A surface rich in glycine and alanine offers a binder few side chains to grip. The site considered here, on a bacterial DUF2620 domain-containing protein, mixed such residues with exposed backbone, larger nonpolar groups and scattered charges. The chemical problem was to cover it closely without crowding it or burying unpaired polar atoms.

Target sequence: MQLNGKGVLNKMIRIAVGGAIDKAKIAEIIRKIGGEAVDVKIMSDIEAAMAVKNGNADYYIGACATGGGGALALAMALIGAAKCATVSMPGKPPQSENVRKAVKEGKVAFGFTNDHIEKAVPMIVNAILNNKEE

Starting minibinder sequence: SNEEKELYKEIINALKSKEYYEKFYKEYMKSLKKNGKKDKEKIREVKKEYKIQSKLLDELIEALLKQ

All structures and binding effects were computed, not measured, and may be mistaken. The binder, 67 residues long, met the target with two helices. Each variant carried substitutions in the best binder so far, the incumbent, and was compared with it.

## Phe24Ile

Phe24, on the binder's first helix, lay against target Thr66 and Met89. With Phe24Ile, predicted recognition of the target improved greatly, and the variant became the incumbent. Isoleucine kept the Met89 contact. A compact, branched side chain may have fitted better than a rigid ring, although the contacts alone did not explain the gain.

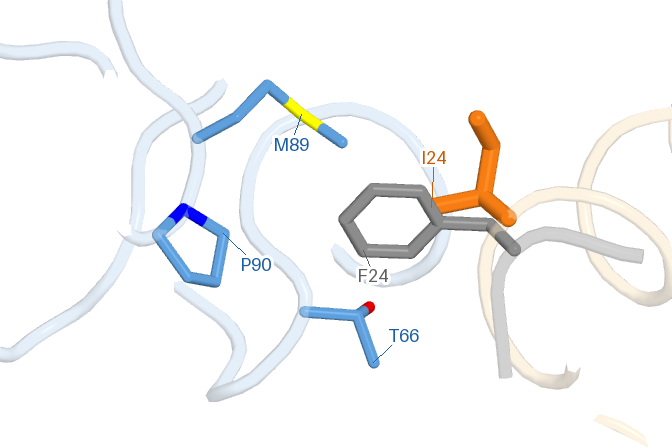
Phe24Ile beside target Thr66, Met89 and Pro90, with the old side chain gray, the new one orange and target residues blue. In every panel, a dashed line is a polar contact in that particular model; the text goes by what most predictions agree on, which may be fewer bonds.

## Leu60Glu

Leu60, on the second helix, rested on target Leu78. With Leu60Glu, the target was predicted to be held much more weakly. No reliable pose emerged. Bringing a carboxylate against leucine would cost hydration without supplying a partner, a plausible reason for the loss.

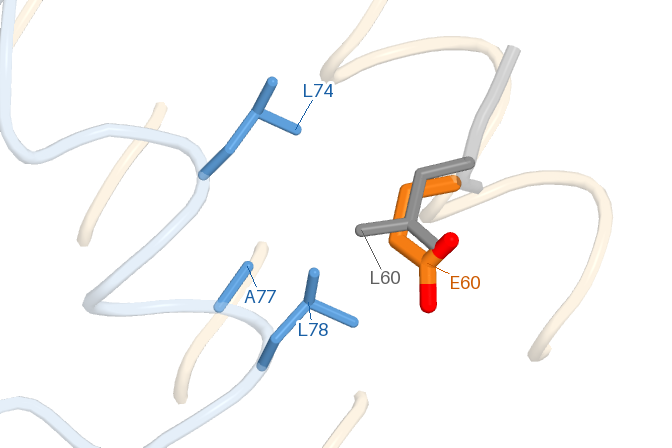
Leu60Glu near target Leu74, Ala77 and Leu78.

## Leu60Phe

Leu60Phe replaced the same neighbor of target Leu78 with an aromatic ring. The model indicated that this strongly disfavored complex formation. Phenylalanine reached target Ile46, Ala77 and Leu78, and binder Ser17 met Ala77, but binder Tyr20 left target Gly69. Position 60 apparently needed the right shape as well as nonpolar character.

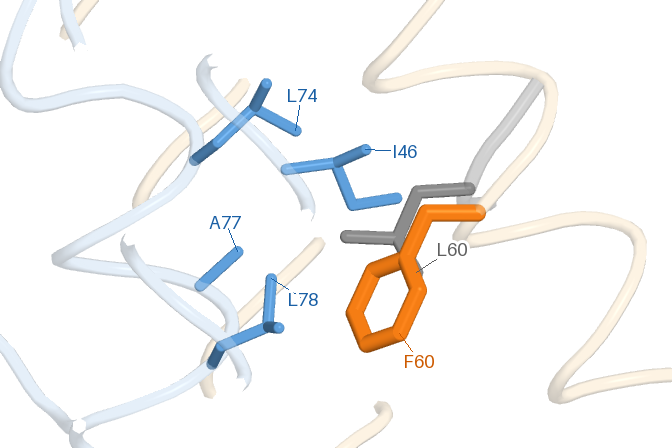
Leu60Phe among target Ile46, Leu74, Ala77 and Leu78.

## Asn13Tyr + Tyr28Phe

On the first helix, Asn13 touched target Ala77, and Tyr28 touched Thr66 and Pro90. In simulations, the Asn13Tyr + Tyr28Phe variant was predicted to bind far less favorably than the incumbent. Phe28 preserved its contacts, whereas Tyr13 only grazed target Met76, and binder Gln53 lost a hydrogen bond to the target backbone. Either bulk at 13 or the missing hydroxyl at 28 could have been responsible.

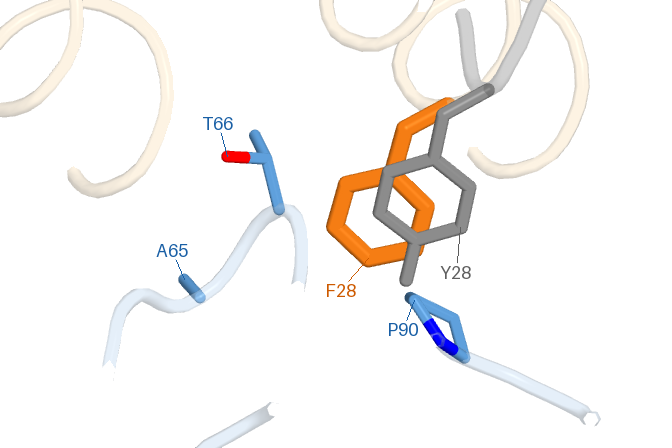
Tyr28Phe beside target Ala65, Thr66 and Pro90.

## Asn13Phe + Leu57Ser

Asn13 lay on target Ala77, and Leu57, on the second helix, lay on Leu74. The binder bearing Asn13Phe + Leu57Ser was predicted to fall far short of the incumbent. Its placement was uncertain. The ring may have crowded Ala77, while serine may have left Leu74 uncovered.

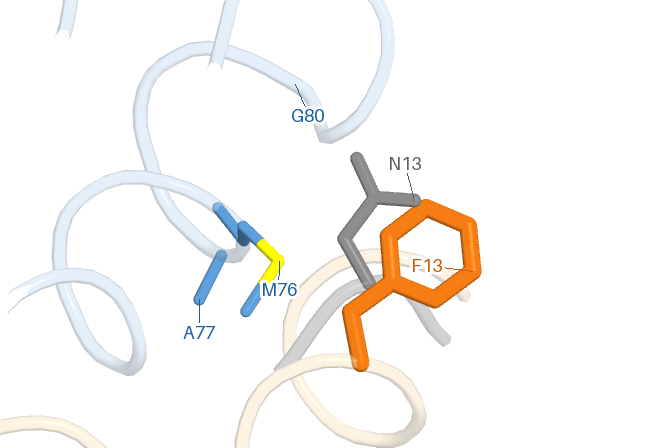
Asn13Phe near target Met76, Ala77 and Gly80.

## Ser17Asp + Tyr20Phe

Ser17 hydrogen-bonded to the backbone of target Ala73, while Tyr20, a turn along the first helix, covered Gly69 and Met76. With Ser17Asp + Tyr20Phe, computed recognition deteriorated sharply. No dependable pose was found. A charge pressed against the target helix may have been costly, though the loss of the tyrosine hydroxyl could also have mattered.

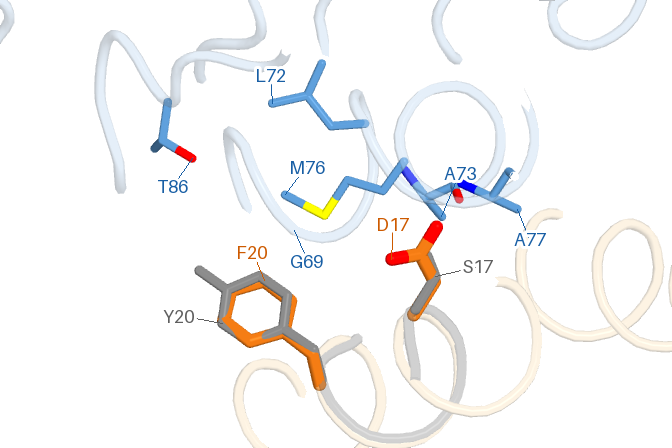
Ser17Asp + Tyr20Phe, laid onto the earlier design's pose, near target Gly69, Ala73 and Met76.

## Ile24Tyr + Glu49Gln

Ile24 touched target Met89. Glu49, on the second helix, nestled against target Ala20, Cys64 and Ala65 and hydrogen-bonded to the Ala65 backbone. With Ile24Tyr + Glu49Gln, the target was expected to be held far more loosely. Gln49 nevertheless retained those interactions, and Tyr24 added target Gly69. Restoring a ring at 24 may have undone the earlier gain, but a neutral amide at 49 could also have made a weaker hydrogen bond.

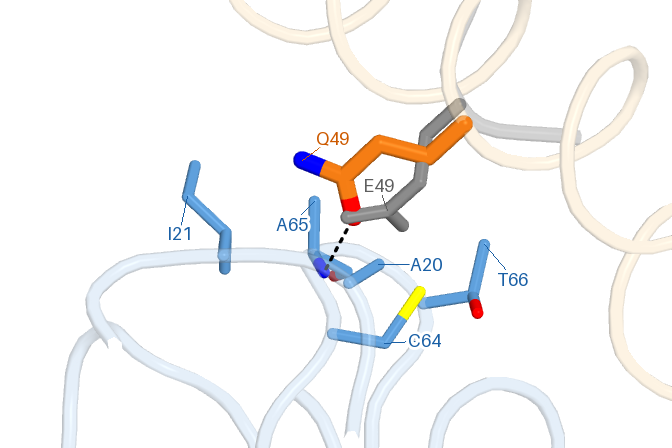
Glu49Gln against target Ala20, Cys64 and Ala65.

## Glu10Leu + Glu49Lys

Glu10, on the first helix, formed a salt bridge with target Lys53, and Glu49 engaged the Ala65 backbone. In the model, Glu10Leu + Glu49Lys heavily disfavored complex formation. The complex could not be placed with confidence. Lysine cannot accept a hydrogen bond as glutamate does, which suggested a mismatch at 49, though the pair left the cause unresolved.

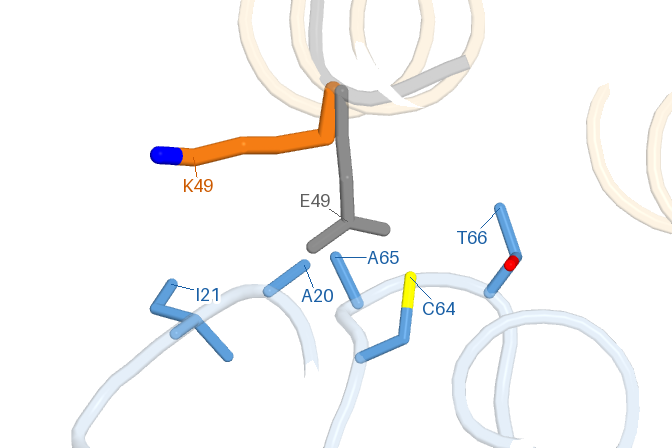
Glu49Lys near target Ala20, Cys64 and Ala65.

## Lys9Arg + Gln53Ile

Lys9 had no persistent target contact. Binder Gln53, on the second helix, touched target Ala20 and hydrogen-bonded to Asp45 and the Gly70 backbone. The Lys9Arg + Gln53Ile variant was predicted to bind more favorably and became the incumbent. Arg9 still had no steady partner, Ile53 settled on Gly70, and binder Leu57 gained target Ala73. Hydrogen bonds must repay the cost of shedding water, so nonpolar cover over glycine may have been the better bargain, although neither substitution was tested alone.

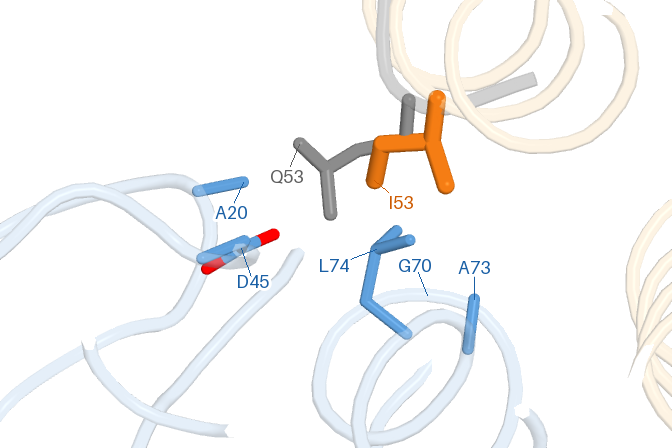
Gln53Ile near target Ala20, Asp45 and Gly70.

## Glu10Asp

Glu10Asp shortened the acid paired with target Lys53. The binder bearing it was predicted to perform much like the incumbent and was not retained. Aspartate preserved the salt bridge, perhaps because the flexible lysine could accommodate either length.

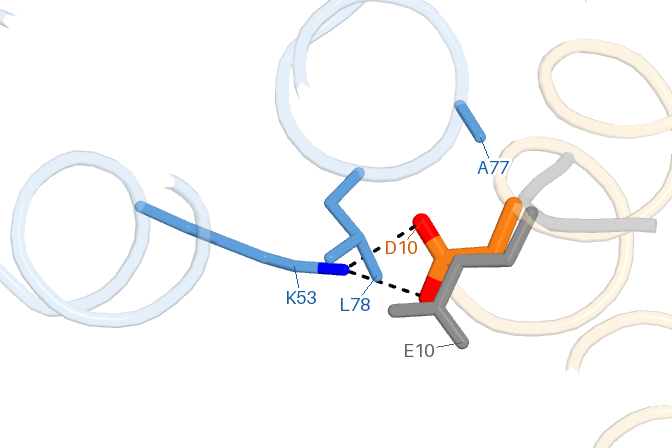
Glu10Asp beside target Lys53, Ala77 and Leu78.

## Asn13Ile + Ala14Leu

Asn13 rested on target Ala77, which neighboring Ala14 only brushed. With Asn13Ile + Ala14Leu, modelled recognition worsened greatly. No trustworthy pose remained. Branched nonpolar groups may have held the first helix away from a surface with little room for them.

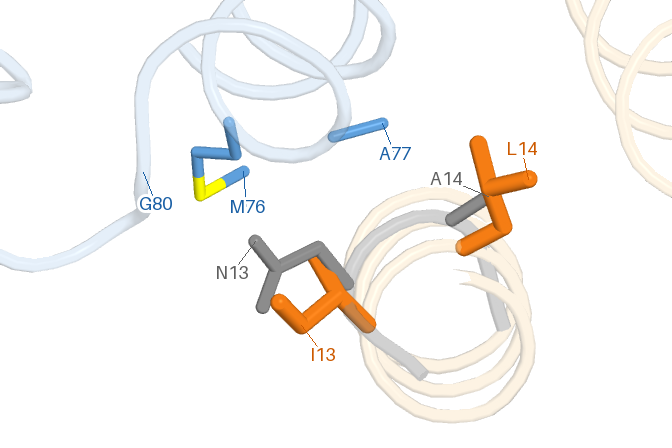
Asn13Ile + Ala14Leu near target Met76, Ala77 and Gly80.

## Ala14Ile + Leu56Val

Ala14 grazed target Ala77, while Leu56, on the second helix, lightly touched Ile46 and Leu74. With Ala14Ile + Leu56Val, the predicted hold on the target became much weaker. Ile14 contacted Ala77 and Val56 contacted Leu74, but binder Asn13 and Tyr20 lost target Ala77 and Gly69, respectively. The added bulk may have displaced the first helix, and both new residues also form helices less readily than those they replaced.

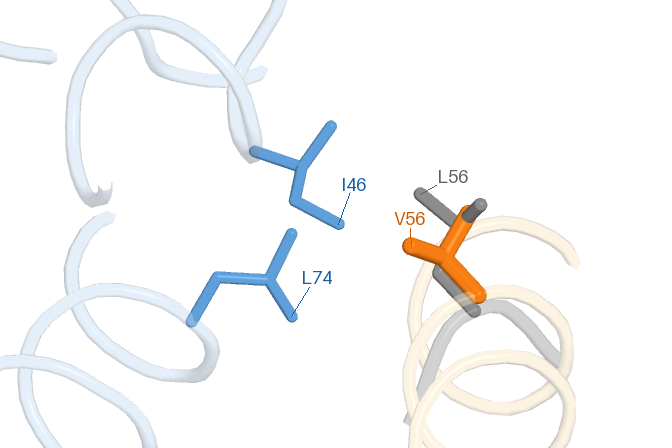
Leu56Val beside target Ile46 and Leu74.

## Glu10Asp + Ile53Met

Glu10 paired with target Lys53, and binder Ile53 covered Gly70. By the calculations, Glu10Asp + Ile53Met disfavored complex formation. The salt bridge survived, but Met53 touched target Ala20 and Asp45 instead of Gly70. Since Glu10Asp alone had been roughly neutral, methionine was the likelier cause, perhaps because it left the glycine uncovered.

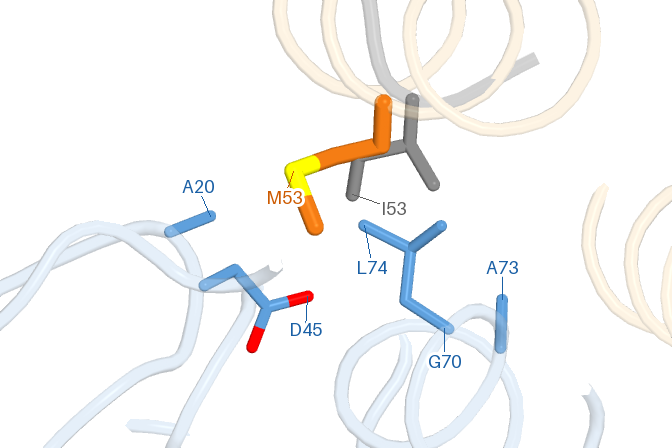
Ile53Met near target Ala20, Asp45 and Gly70.

## Val46Gln

Val46, on the second helix, made only glancing contact with target Ala65 and Thr66. In simulations, the Val46Gln variant showed far less favorable computed binding than the incumbent. Its pose was unresolved. Even a lightly touching residue can occupy a tight space, and this one may not have accommodated a longer, polar side chain.

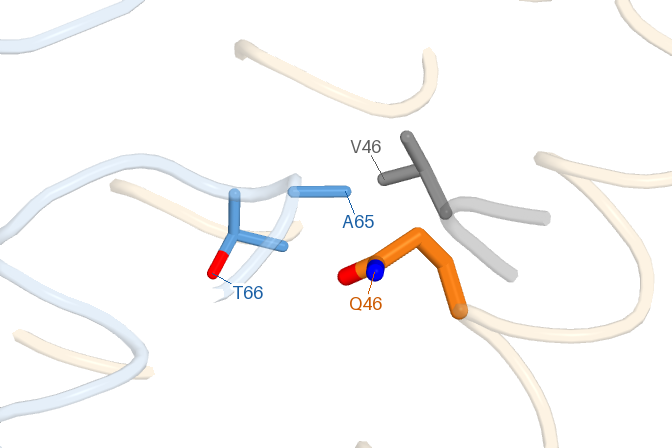
Val46Gln near target Ala65 and Thr66.

## Glu10Leu + Leu56Gln

Glu10 bridged to target Lys53, and Leu56 skimmed Ile46 and Leu74. The binder bearing Glu10Leu + Leu56Gln outperformed the incumbent in the predictions and replaced it. Leu10 lightly touched target Lys53, Ala77 and Leu78, while Gln56 brushed Asp45 and Leu74. These faint contacts did not explain the gain or divide the credit. The Glu10 salt bridge was evidently dispensable, which pointed to Glu49Lys as the main liability in the earlier pairing.

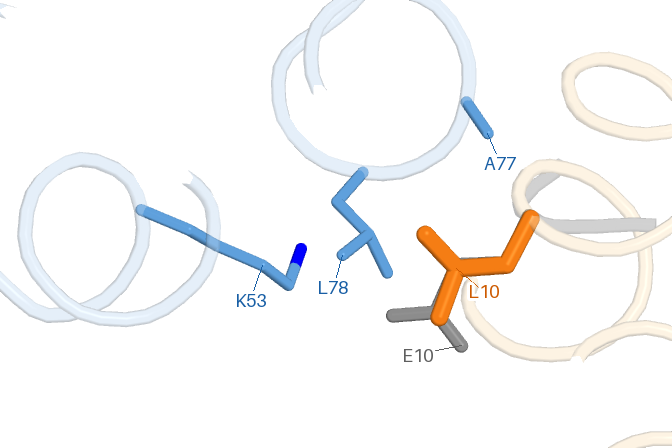
Glu10Leu beside target Lys53, Ala77 and Leu78.

## Ser17Ala + Tyr20Arg

Ser17 bonded to the target's Ala73 backbone, and Tyr20 covered Gly69 and Met76. With Ser17Ala + Tyr20Arg, predicted recognition continued essentially unaltered, so the incumbent stayed. Ala17 lay against target Met76 and Ala77. Arg20 kept Met76 and hydrogen-bonded to target Thr86 and the Gly68 backbone. These interactions may have offset those surrendered.

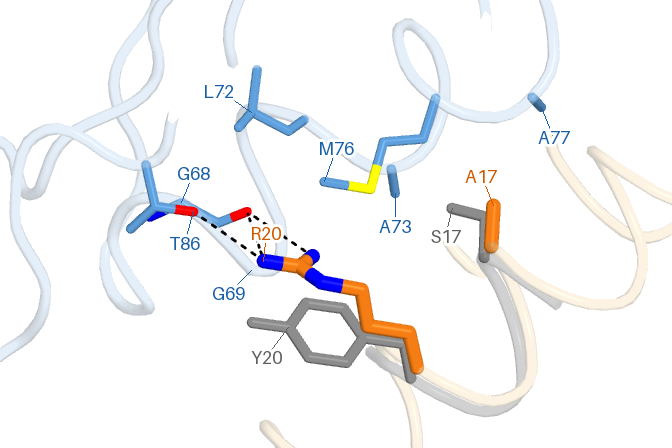
Ser17Ala + Tyr20Arg near target Gly68, Ala73, Met76, Ala77 and Thr86.

## Ser17Met + Ile24Leu

Ser17 was hydrogen-bonded to target Ala73, and Ile24 now touched both Thr66 and Met89. With Ser17Met + Ile24Leu, the target was predicted to be held far less tightly. Met17 spread over target Ala73, Met76 and Ala77, and Leu24 exchanged Thr66 for Gly69. Binder Tyr20, Tyr21 and Ile53 lost target Met76, Gly69 and Gly70, respectively. Methionine may have wedged the surfaces apart, though leucine's different branching could have contributed.

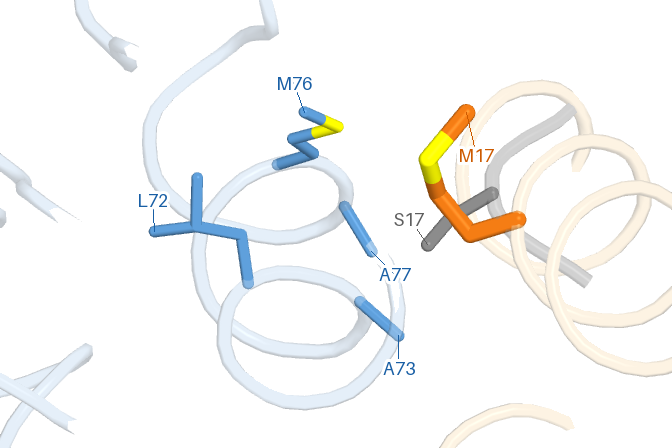
Ser17Met against target Ala73, Met76 and Ala77.

## Asp39Ala + Glu45Ile

Asp39, in the binder's connecting loop, had no lasting target contact, and Glu45, on the second helix, just reached target Ile21. Asp39Ala + Glu45Ile likely left modelled complex formation unaffected and was not carried forward. Ala39 remained unengaged, and Ile45 only skimmed target Ile21 and Ala65. Both positions seemed too peripheral to matter much.

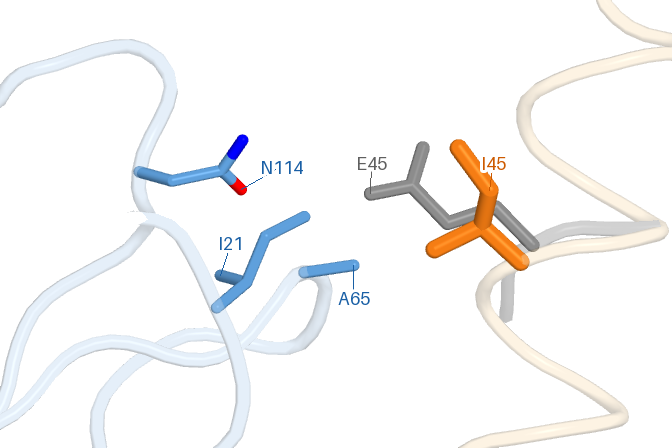
Glu45Ile near target Ile21, Ala65 and Asn114.

## Tyr28Met + Leu57Phe

Tyr28 rested on target Pro90, and Leu57 on Ala73 and Leu74. From the simulations, the Tyr28Met + Leu57Phe variant was expected to bind much less favorably than the incumbent. Both positions kept their partners, and Met28 added target Thr66, but binder Ile24 left Met89 and Ile53 left Gly70. Losing a ring against proline, or forcing one against the target helix, may have disturbed the fit.

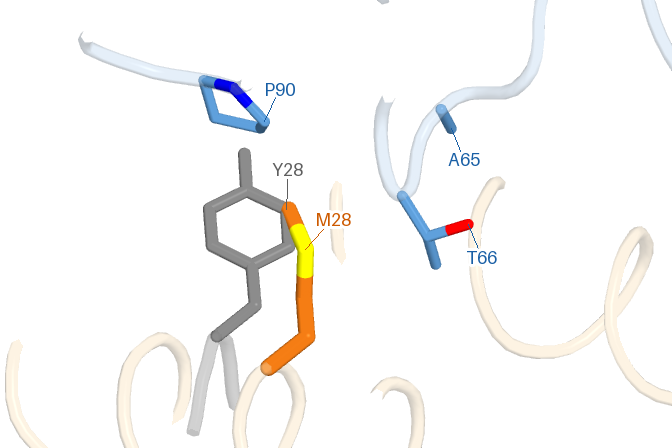
Tyr28Met beside target Ala65, Thr66 and Pro90.

## What the predictions favored

The best design carried Lys9Arg + Glu10Leu + Phe24Ile + Gln53Ile + Leu56Gln. It had a confidently modelled interface and was predicted to bind far better than the starting binder.

Final sequence: SNEEKELYRLIINALKSKEYYEKIYKEYMKSLKKNGKKDKEKIREVKKEYKIISKQLDELIEALLKQ

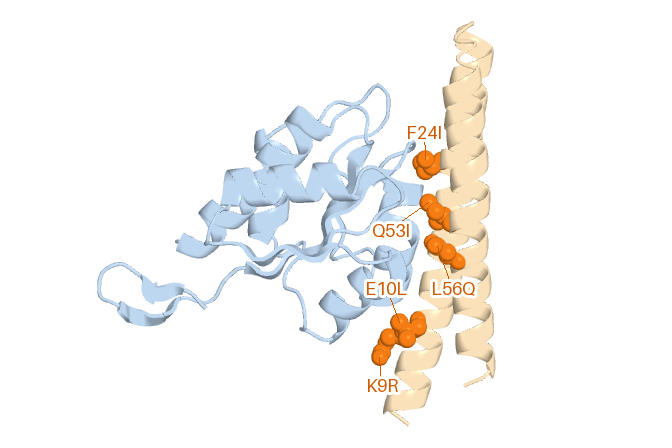
The whole final complex, with the target pale blue, the binder pale orange and side chains that differ from the start as orange spheres.

The predictions favored close-fitting aliphatic groups on the binder: Ile24 against target Thr66 and Met89, Ile53 over Gly70, Leu57 on Ala73 and Leu74, and Leu60 on Leu78. Of these, the preferences at 24 and 60 rested on single substitutions. Binder Tyr20 and Tyr21 covered the target's glycine-rich stretch and Tyr28 met Pro90, although arginine served at 20 when paired with alanine at 17.

Among polar residues, the models favored keeping binder Glu49 at the backbone of target Ala65. Salt bridges from binder Glu6 to target Lys53 and binder Lys42 to target Asp115 were present but untested, and position 10 did not need an acid.

The predictions also favored modest side chains facing the target's alanines, namely binder Asn13, Ala14, Val46, and serine or alanine at 17. Allowing for the ambiguity of paired substitutions, the changes to avoid were added bulk at those positions, rings at 24, 57 or 60, an acid at 17 or 60, and a positive charge at 49.